An exposed phenylalanine on a β-strand sat at the centre of this site on an Actinomycetaceae toxin, with hydrophobic neighbours beside it and charged residues around the rim. Every structure and binding effect described here was computed, not measured.

Target sequence: MAELYIFRSALKHGCSEEDIEKAFFGAVCEIVEQPDPRKVIRLGFDTVGRLLEVGAIVEEDIRVFHAMKARTRYVEEAERRK

Starting minibinder, 73 residues: HQARLILIYLRRFARNQPEEFKSYAESLTASEKAKRATYNGVKSQAMEDFGASEEEADKIAKEHVAILEEAAQ

Structure prediction before any mutation:
């Protein structure tokens, strides 16, 4: 499996590394922000049942640069693309 | 309501990854303390981030826990 690296910028909003890992690998939705390098926003649930938005660059490794409780914008964007 | 999308996505998790969801649900409903934490977290998110009223957020959080309890059986 690809290695997951969580950058300091992803920890700014109080999400633990465990929550980020849970939400990213169990994601229910993915928005591709940029195809190359592949930059995605994933929506997934944390260890206490809250929905998170997790931003990552996905290459050989997964580099998480953003995580916080999901805001409506990405939830709305995900629904619009369906 | 936009806050109800939380429940739609929870049900999607259950459909997409049923084995992982069962394990997740078991973890979050393993004790009264775990269930209360889940309820509180979902209620808070529904109100603070999705604009639900307290009454609506309570209903969403209760339904969220109920979905997890059903899957954990």
């Amino acid at each position: 499996m690809a290695e997951l690296y969580i950058f300091r910028s992803a920890l700014k909003h109080g999400c633990s590394e465990e929550d980020i890992e849970k939400a990213f690998f169990g994601a229910v939705c993915e928005i591709v922000e940029q195809p190359d390098p592949r930059k995605v926003i994933r929506l997934g649930f944390d260890t206490v049942g809250r929905l998170l938005e997790v931003g990552a660059i996905v290459e050989e490794d997964i580099r998480v640069f953003h995580a916080m409780k999901a805001r409506t914008r990405y939830v709305e964007e995900a629904e619009r693309r369906k | 309501h936009q806050a109800r999308l939380i429940l739609i996505y929870l049900r999607r998790f259950a459909r997409n990854q049923p084995e992982e969801f069962k394990s997740y649900a078991e973890s979050l409903t393993a004790s009264e303390k775990a269930k209360r934490a889940t309820y509180n977290g979902v209620k808070s998110q529904a109100m603070e981030d999705f604009g639900a009223s307290e009454e609506e957020a309570d209903k969403i959080a209760k339904e969220h826990v109920a979905i997890l309890e059903e899957a954990a059986q």

The binder gathered Tyr9, Leu10 and Phe13 from helix 1 and Tyr24 from helix 2 around the target's Phe45, while helix 3 reached the target's Leu51, Lys69 and Val75. Each mutant was made from the best design so far, called the parent.

## Mutant 1: A14K

The binder's Ala14, in helix 1, had no lasting contact with the target. With lysine there, predicted affinity was essentially unchanged. The longer side chain found no partner either, which probably explained the indifference, and alanine stayed.

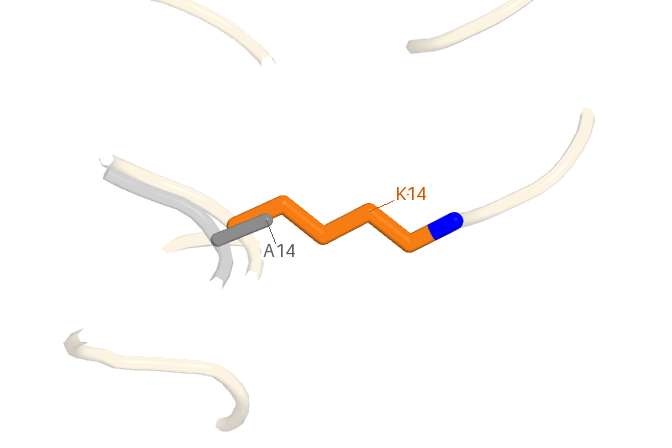
A14K, with the old side chain gray and the new one orange; target residues, blue in close-ups, are too distant to appear here. Throughout, dashed lines are the polar contacts of just the one model drawn; the description keeps to bonds found in a majority of the models.

## Mutant 2: Q45W and D49N

In binder helix 3, Gln45 lay against the target's Leu51 and hydrogen-bonded to its backbone, while Asp49 formed a salt bridge with the target's Lys69. Replacing both gave a large predicted loss. The mutant could not be placed reliably on the target, so its contacts were unknown. Tryptophan's bulk in place of a backbone-binding amide, the missing negative charge, or both may have been responsible.

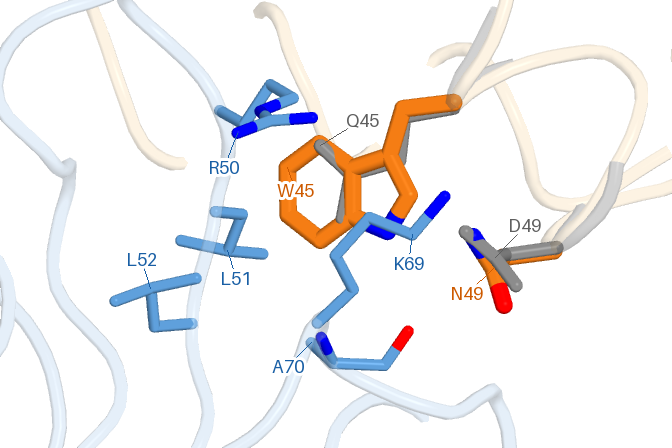
Q45W and D49N laid onto the parent's pose, near target Arg50, Leu51 and Lys69.

## Mutant 3: L28I and F50M

The binder's Leu28, in helix 2, only grazed the target loop from Thr47 to Gly49, and its Phe50, in helix 3, rested on target Ala70, Thr72 and Val75. Predicted affinity was lower for this pair. Ile28 and the binder's Thr38 picked up target Val48, but Met50 no longer reached Ala70, and the binder's Arg12 stopped packing against target Val28. Losing the broad aromatic face may have outweighed the new contacts, though the mutations were not separated.

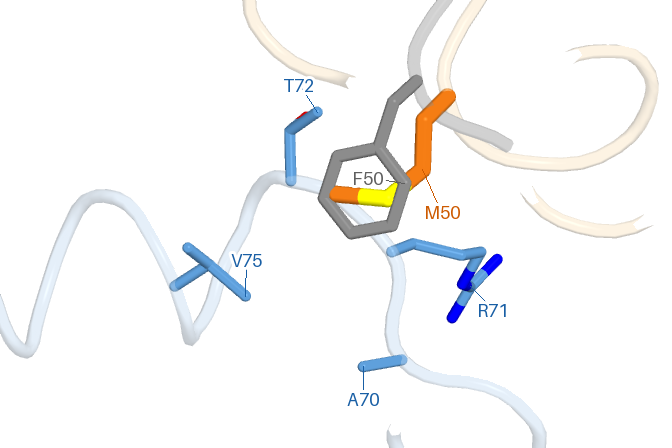
F50M beside target Ala70, Arg71, Thr72 and Val75.

## Mutant 4: E48D

Glu48, in binder helix 3, made a salt bridge to the target's Lys69. Shortening it by one carbon left predicted affinity about level, and the parent stood. Asp48 had no steady partner, so this bridge seemed dispensable, perhaps because the binder's Asp49 could pair with the same lysine.

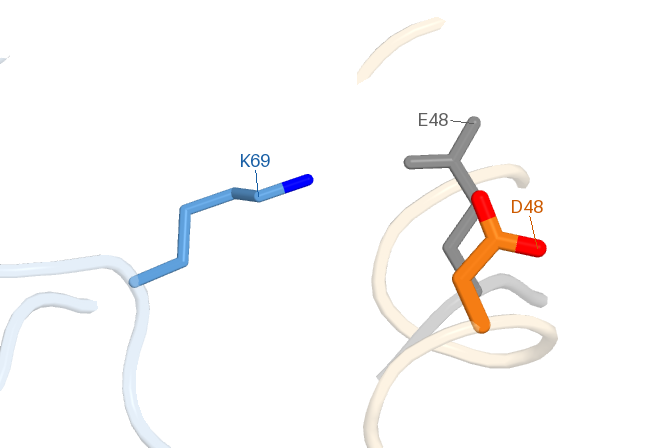
E48D next to target Lys69.

## Mutant 5: F13Y

The binder's Phe13, in helix 1, sat against target Val28 and Phe45. Adding a hydroxyl brought a predicted gain, and this mutant became the parent. Tyr13 kept both contacts, and the binder's Tyr24 now also touched target Thr47. No hydrogen bond from the new hydroxyl to the target appeared, so the contacts did not fully explain the improvement.

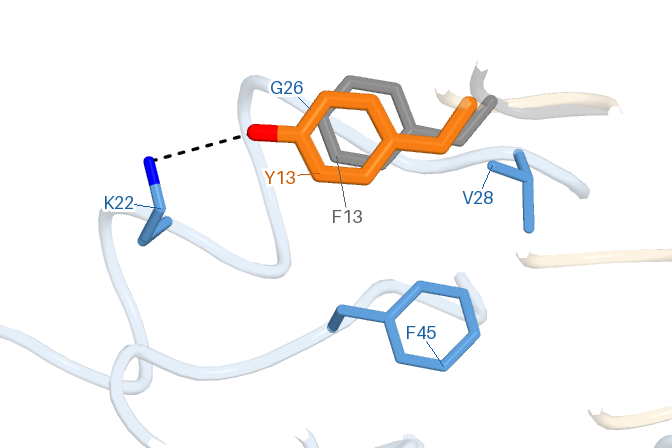
F13Y with target Lys22, Gly26, Val28 and Phe45.

## Mutant 6: Y24F and Q45W

The binder's Tyr24 covered target Phe45, Asp46 and Thr47 and hydrogen-bonded to the backbone of Asp46 and Gly49; its Gln45 held the backbone of target Leu51. Predicted affinity was far lower with both replaced, and no trustworthy binding arrangement emerged. Q45W was now common to two such collapses, which made it the main suspect, but removing the tyrosine hydroxyl could also have contributed.

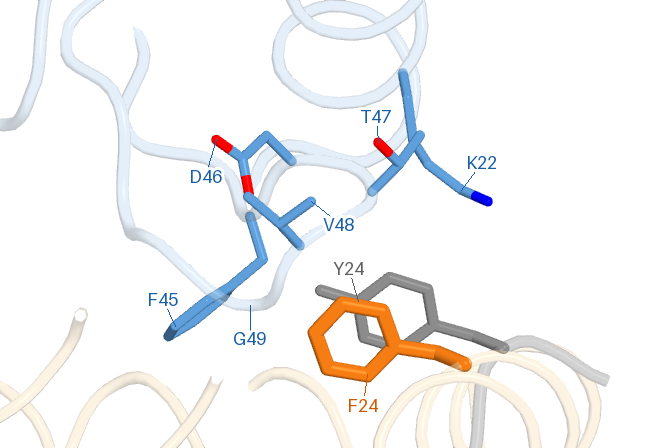
Y24F near target Lys22 and the stretch from Phe45 to Gly49.

## Mutant 7: L10R

Leu10, in binder helix 1, leaned on the target's Phe45. Arginine there caused a large predicted loss. It still touched Phe45 and even added a hydrogen bond to the backbone of target Gly49, while the binder's Tyr9 lost target Leu43. The likely cost was partly burying a charge in a hydrophobic patch, which one hydrogen bond rarely repays.

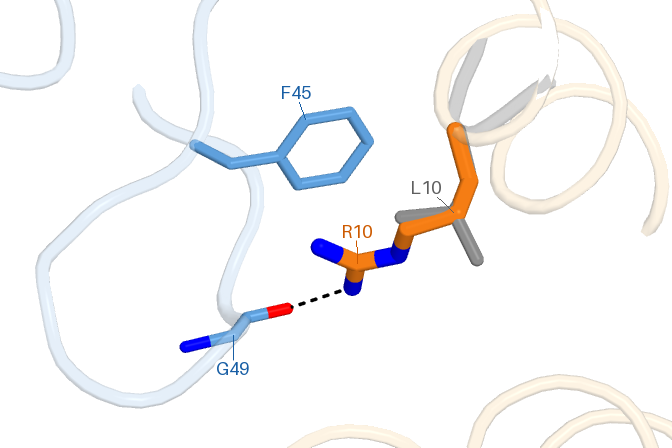
L10R against target Phe45 and Gly49.

## Mutant 8: L10I

The same binder leucine, resting on target Phe45, was changed to its isomer. Predicted affinity hardly moved, and leucine was retained. Ile10 kept the contact with Phe45, although the binder's Ile6 lost its own. Hydrophobic character appeared to matter more here than exact branching.

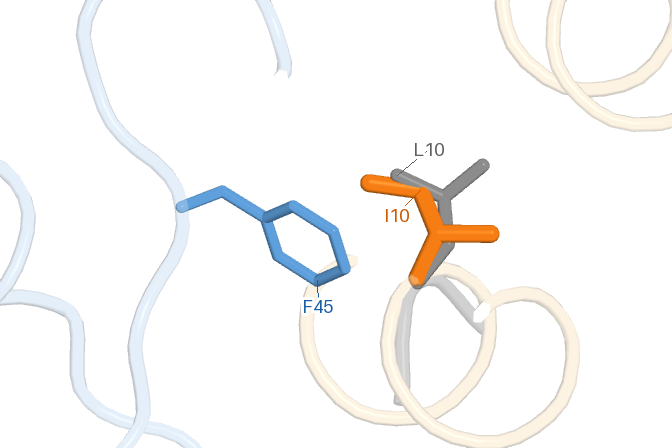
L10I against target Phe45.

## Mutant 9: Y24R

The binder's Tyr24 spanned target Phe45 to Thr47 and bonded to the backbone at Asp46 and Gly49. Arginine produced neither a clear predicted gain nor a loss, and was not kept. Arg24 preserved the hydrogen bond to Asp46 and the contact with Thr47. A long hydrogen-bond donor could apparently stand in for tyrosine along this loop.

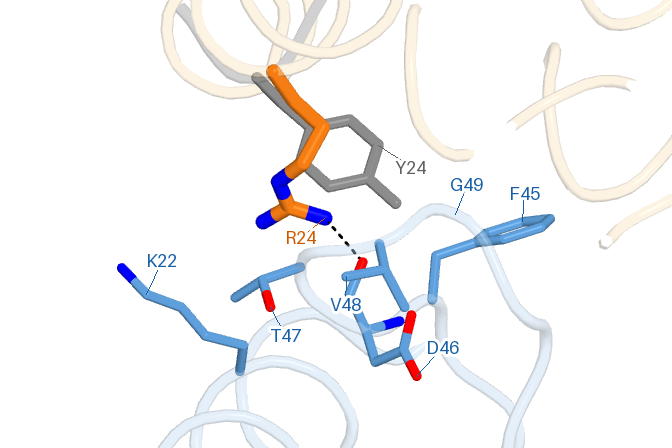
Y24R alongside target Phe45, Asp46, Thr47 and Gly49.

## Mutant 10: G41A and D49M

In binder helix 3, Gly41 just brushed target Arg50, and Asp49 paired with target Lys69. Predicted affinity stayed about the same, so neither mutation was carried forward. Ala41 settled against Arg50 and Met49 lay along target Lys69 and Arg71, while the binder's Tyr24 lost target Thr47. The added packing may have offset the missing salt bridge, or the bridge may have been worth little.

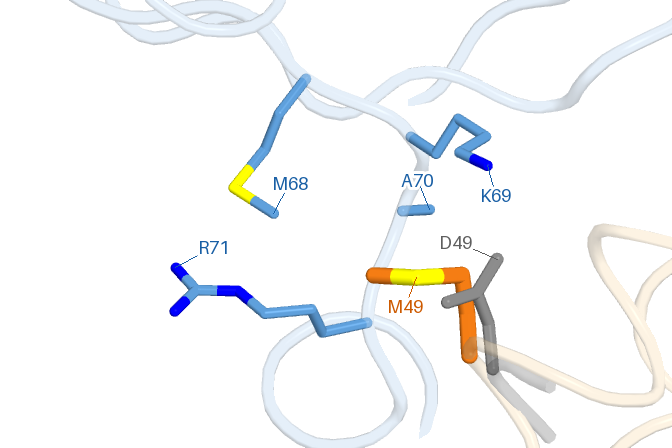
D49M near target Met68, Lys69, Ala70 and Arg71.

## Mutant 11: Y9M

Tyr9, in binder helix 1, sat among target Val28, Leu43, Phe45, Leu51 and Val75 and hydrogen-bonded to Glu79. With methionine, predicted affinity was higher, making this the new parent. Met9 gave up Leu43 and the hydrogen bond but kept the other hydrophobic partners and packed against target Ala78 and Glu79.

Nearby, the binder's Arg12 moved its hydrogen bond from the backbone of target Val28 to that of Ala78, and its Gln17 gained one to the backbone of target Ala27. A flexible, nonpolar side chain may have fitted this hollow better than a rigid ring and let the helix settle.

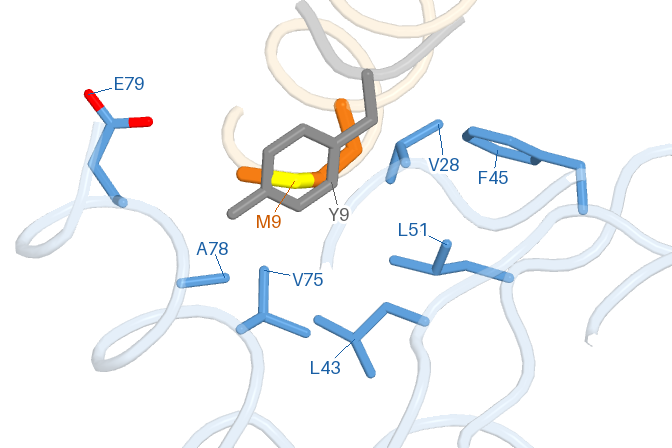
Y9M among target Val28, Phe45, Leu51, Val75, Ala78 and Glu79.

## Mutant 12: E20M and S27E

Neither Glu20 nor Ser27, both in binder helix 2, had a stable target contact. Together the mutations gave a predicted gain, and both passed into the parent. Met20 lightly touched target Phe25 and Gly26, while Glu27 formed a salt bridge with target Lys22 despite lying near the like-charged Glu18. The bridge was a plausible cause, but neither mutation was tried alone.

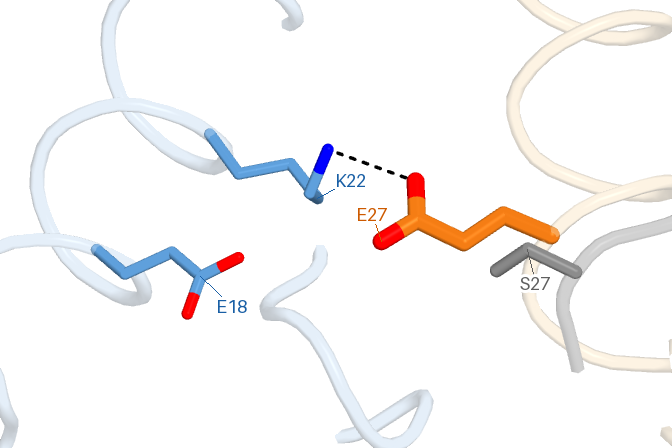
S27E with target Glu18 and Lys22.

## Mutant 13: L10H and Y24R

The binder's Leu10 and Tyr24 both touched target Phe45, with Tyr24 also meeting target Lys22 and bonding to the backbone of Asp46 and Gly49. The result was a large predicted loss. Both new side chains still reached Phe45, but Arg24 lost Lys22 and the bond to Gly49. Since Y24R alone had been tolerated in an earlier parent, polar histidine in leucine's hydrophobic position seemed the likelier problem, echoing L10R.

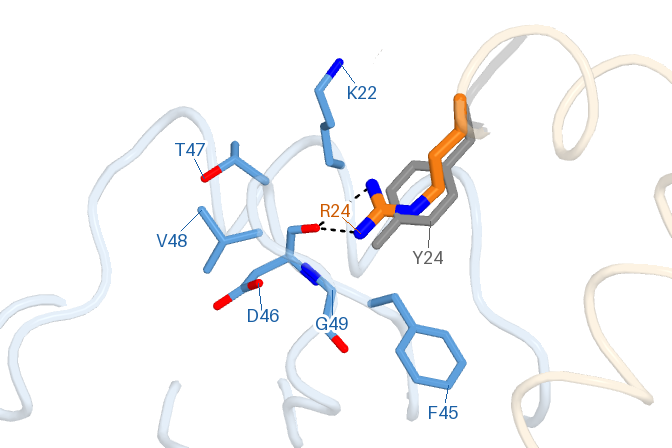
Y24R beside target Lys22, Phe45, Asp46 and Gly49.

## Mutant 14: I8T

Ile8, in binder helix 1, made only glancing contact with target Glu79. Threonine made no appreciable difference to predicted affinity and was not adopted. It skimmed Glu79 just as lightly, suggesting that the position was peripheral.

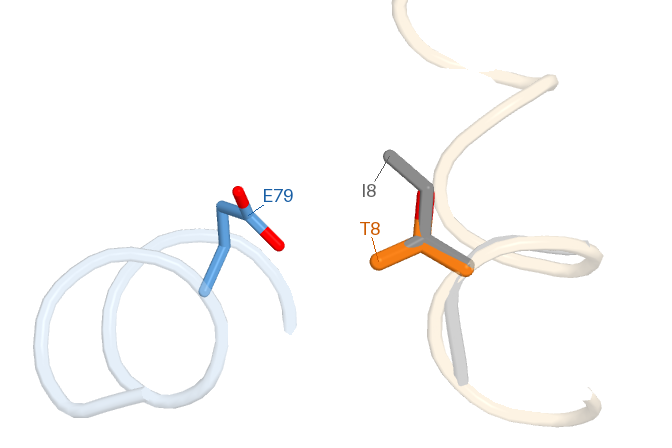
I8T near target Glu79.

## Mutant 15: L5I and Y24F

The binder's Leu5, in helix 1, lay across target Val75, Glu76 and Glu79, while its Tyr24 touched target Lys22 and Phe45 and bonded to the backbone of Asp46 and Gly49. Predicted affinity came out lower. Phe24 kept its packing but, lacking a hydroxyl, lost both hydrogen bonds. Ile5 no longer reached Glu76, and the binder's Arg12 lost its bond to target Ala78. The missing hydrogen bonds offered a likely explanation, although either mutation could have contributed.

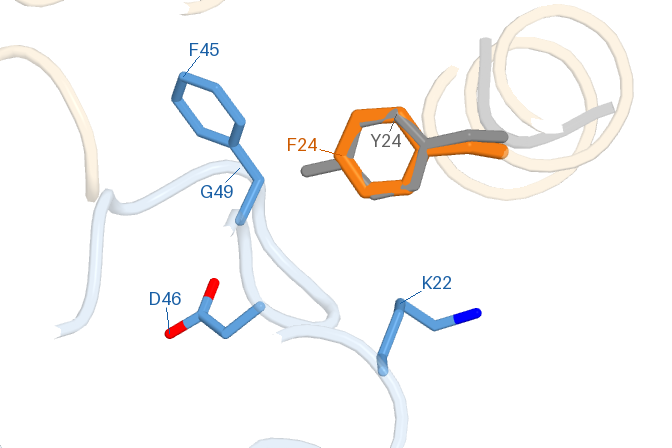
Y24F with target Lys22, Phe45, Asp46 and Gly49.

## Mutant 16: L28Y

In this parent, the binder's Leu28 nestled against target Thr47 and Val48. Tyrosine led to a predicted loss. It kept Thr47 but traded Val48 for target Lys22, so the larger ring probably fitted the loop less well than leucine.

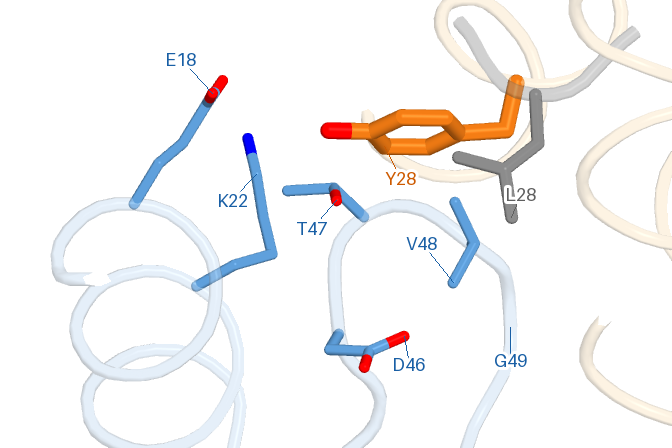
L28Y near target Lys22, Thr47 and Val48.

## Mutant 17: Q45E and F50Y

The binder's Gln45 touched target Arg50 and Leu51 and bonded to the Leu51 backbone, while its Phe50 covered target Thr72 and Val75. Predicted affinity was comparable, and the parent remained. Glu45 kept those contacts and also reached target Lys69; Tyr50 kept its packing and added a hydrogen bond to the backbone of target Ala70. Both largely preserved the original shapes, which likely explained the tolerance.

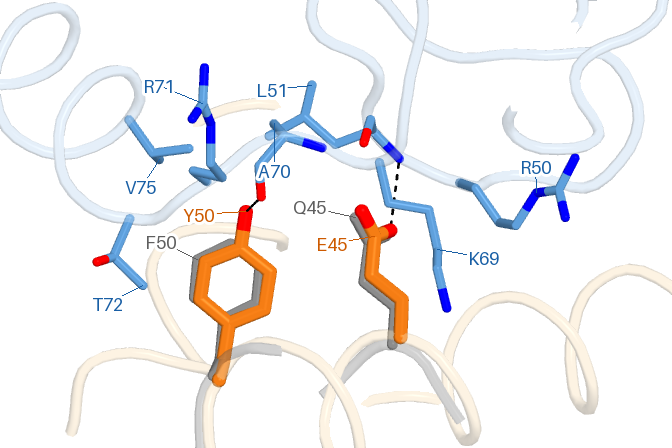
Q45E and F50Y with target Leu51, Lys69, Ala70, Thr72 and Val75.

## The final design

The best design carried Y9M, F13Y, E20M and S27E. Its predicted affinity was far higher than that of the starting binder, and its interface was modelled with confidence.

Final sequence: HQARLILIMLRRYARNQPEMFKSYAEELTASEKAKRATYNGVKSQAMEDFGASEEEADKIAKEHVAILEEAAQ

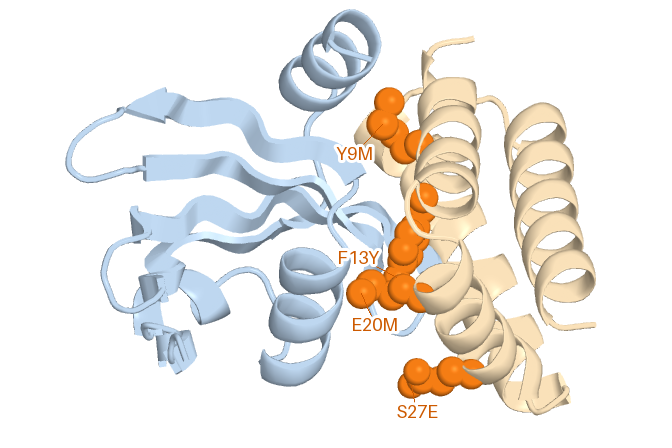
The final complex, with the target pale blue, the binder pale orange and side chains that differ from the start as orange spheres.

## What this target wanted

The predictions favored a nonpolar centre on binder helix 1: methionine at position 9, among target Val28, Phe45, Leu51 and Val75, and leucine or isoleucine at 10. Binder Leu5 flanked this centre, and tyrosine was preferred over phenylalanine at 13.

Around it, they favored side chains that bonded to the target's backbone: a donor such as tyrosine at binder position 24, and glutamine or similarly shaped glutamate at 45. Leucine suited binder position 28, and an aromatic ring suited 50. Binder Met20 and Glu27 helped as a pair, whereas either salt bridge to target Lys69 could be given up with little predicted effect.

The clearest things to avoid in the binder were arginine at 10 and tyrosine at 28. Histidine at 10, tryptophan at 45, phenylalanine at 24 and methionine at 50 also looked unfavorable, though each was seen only alongside another mutation.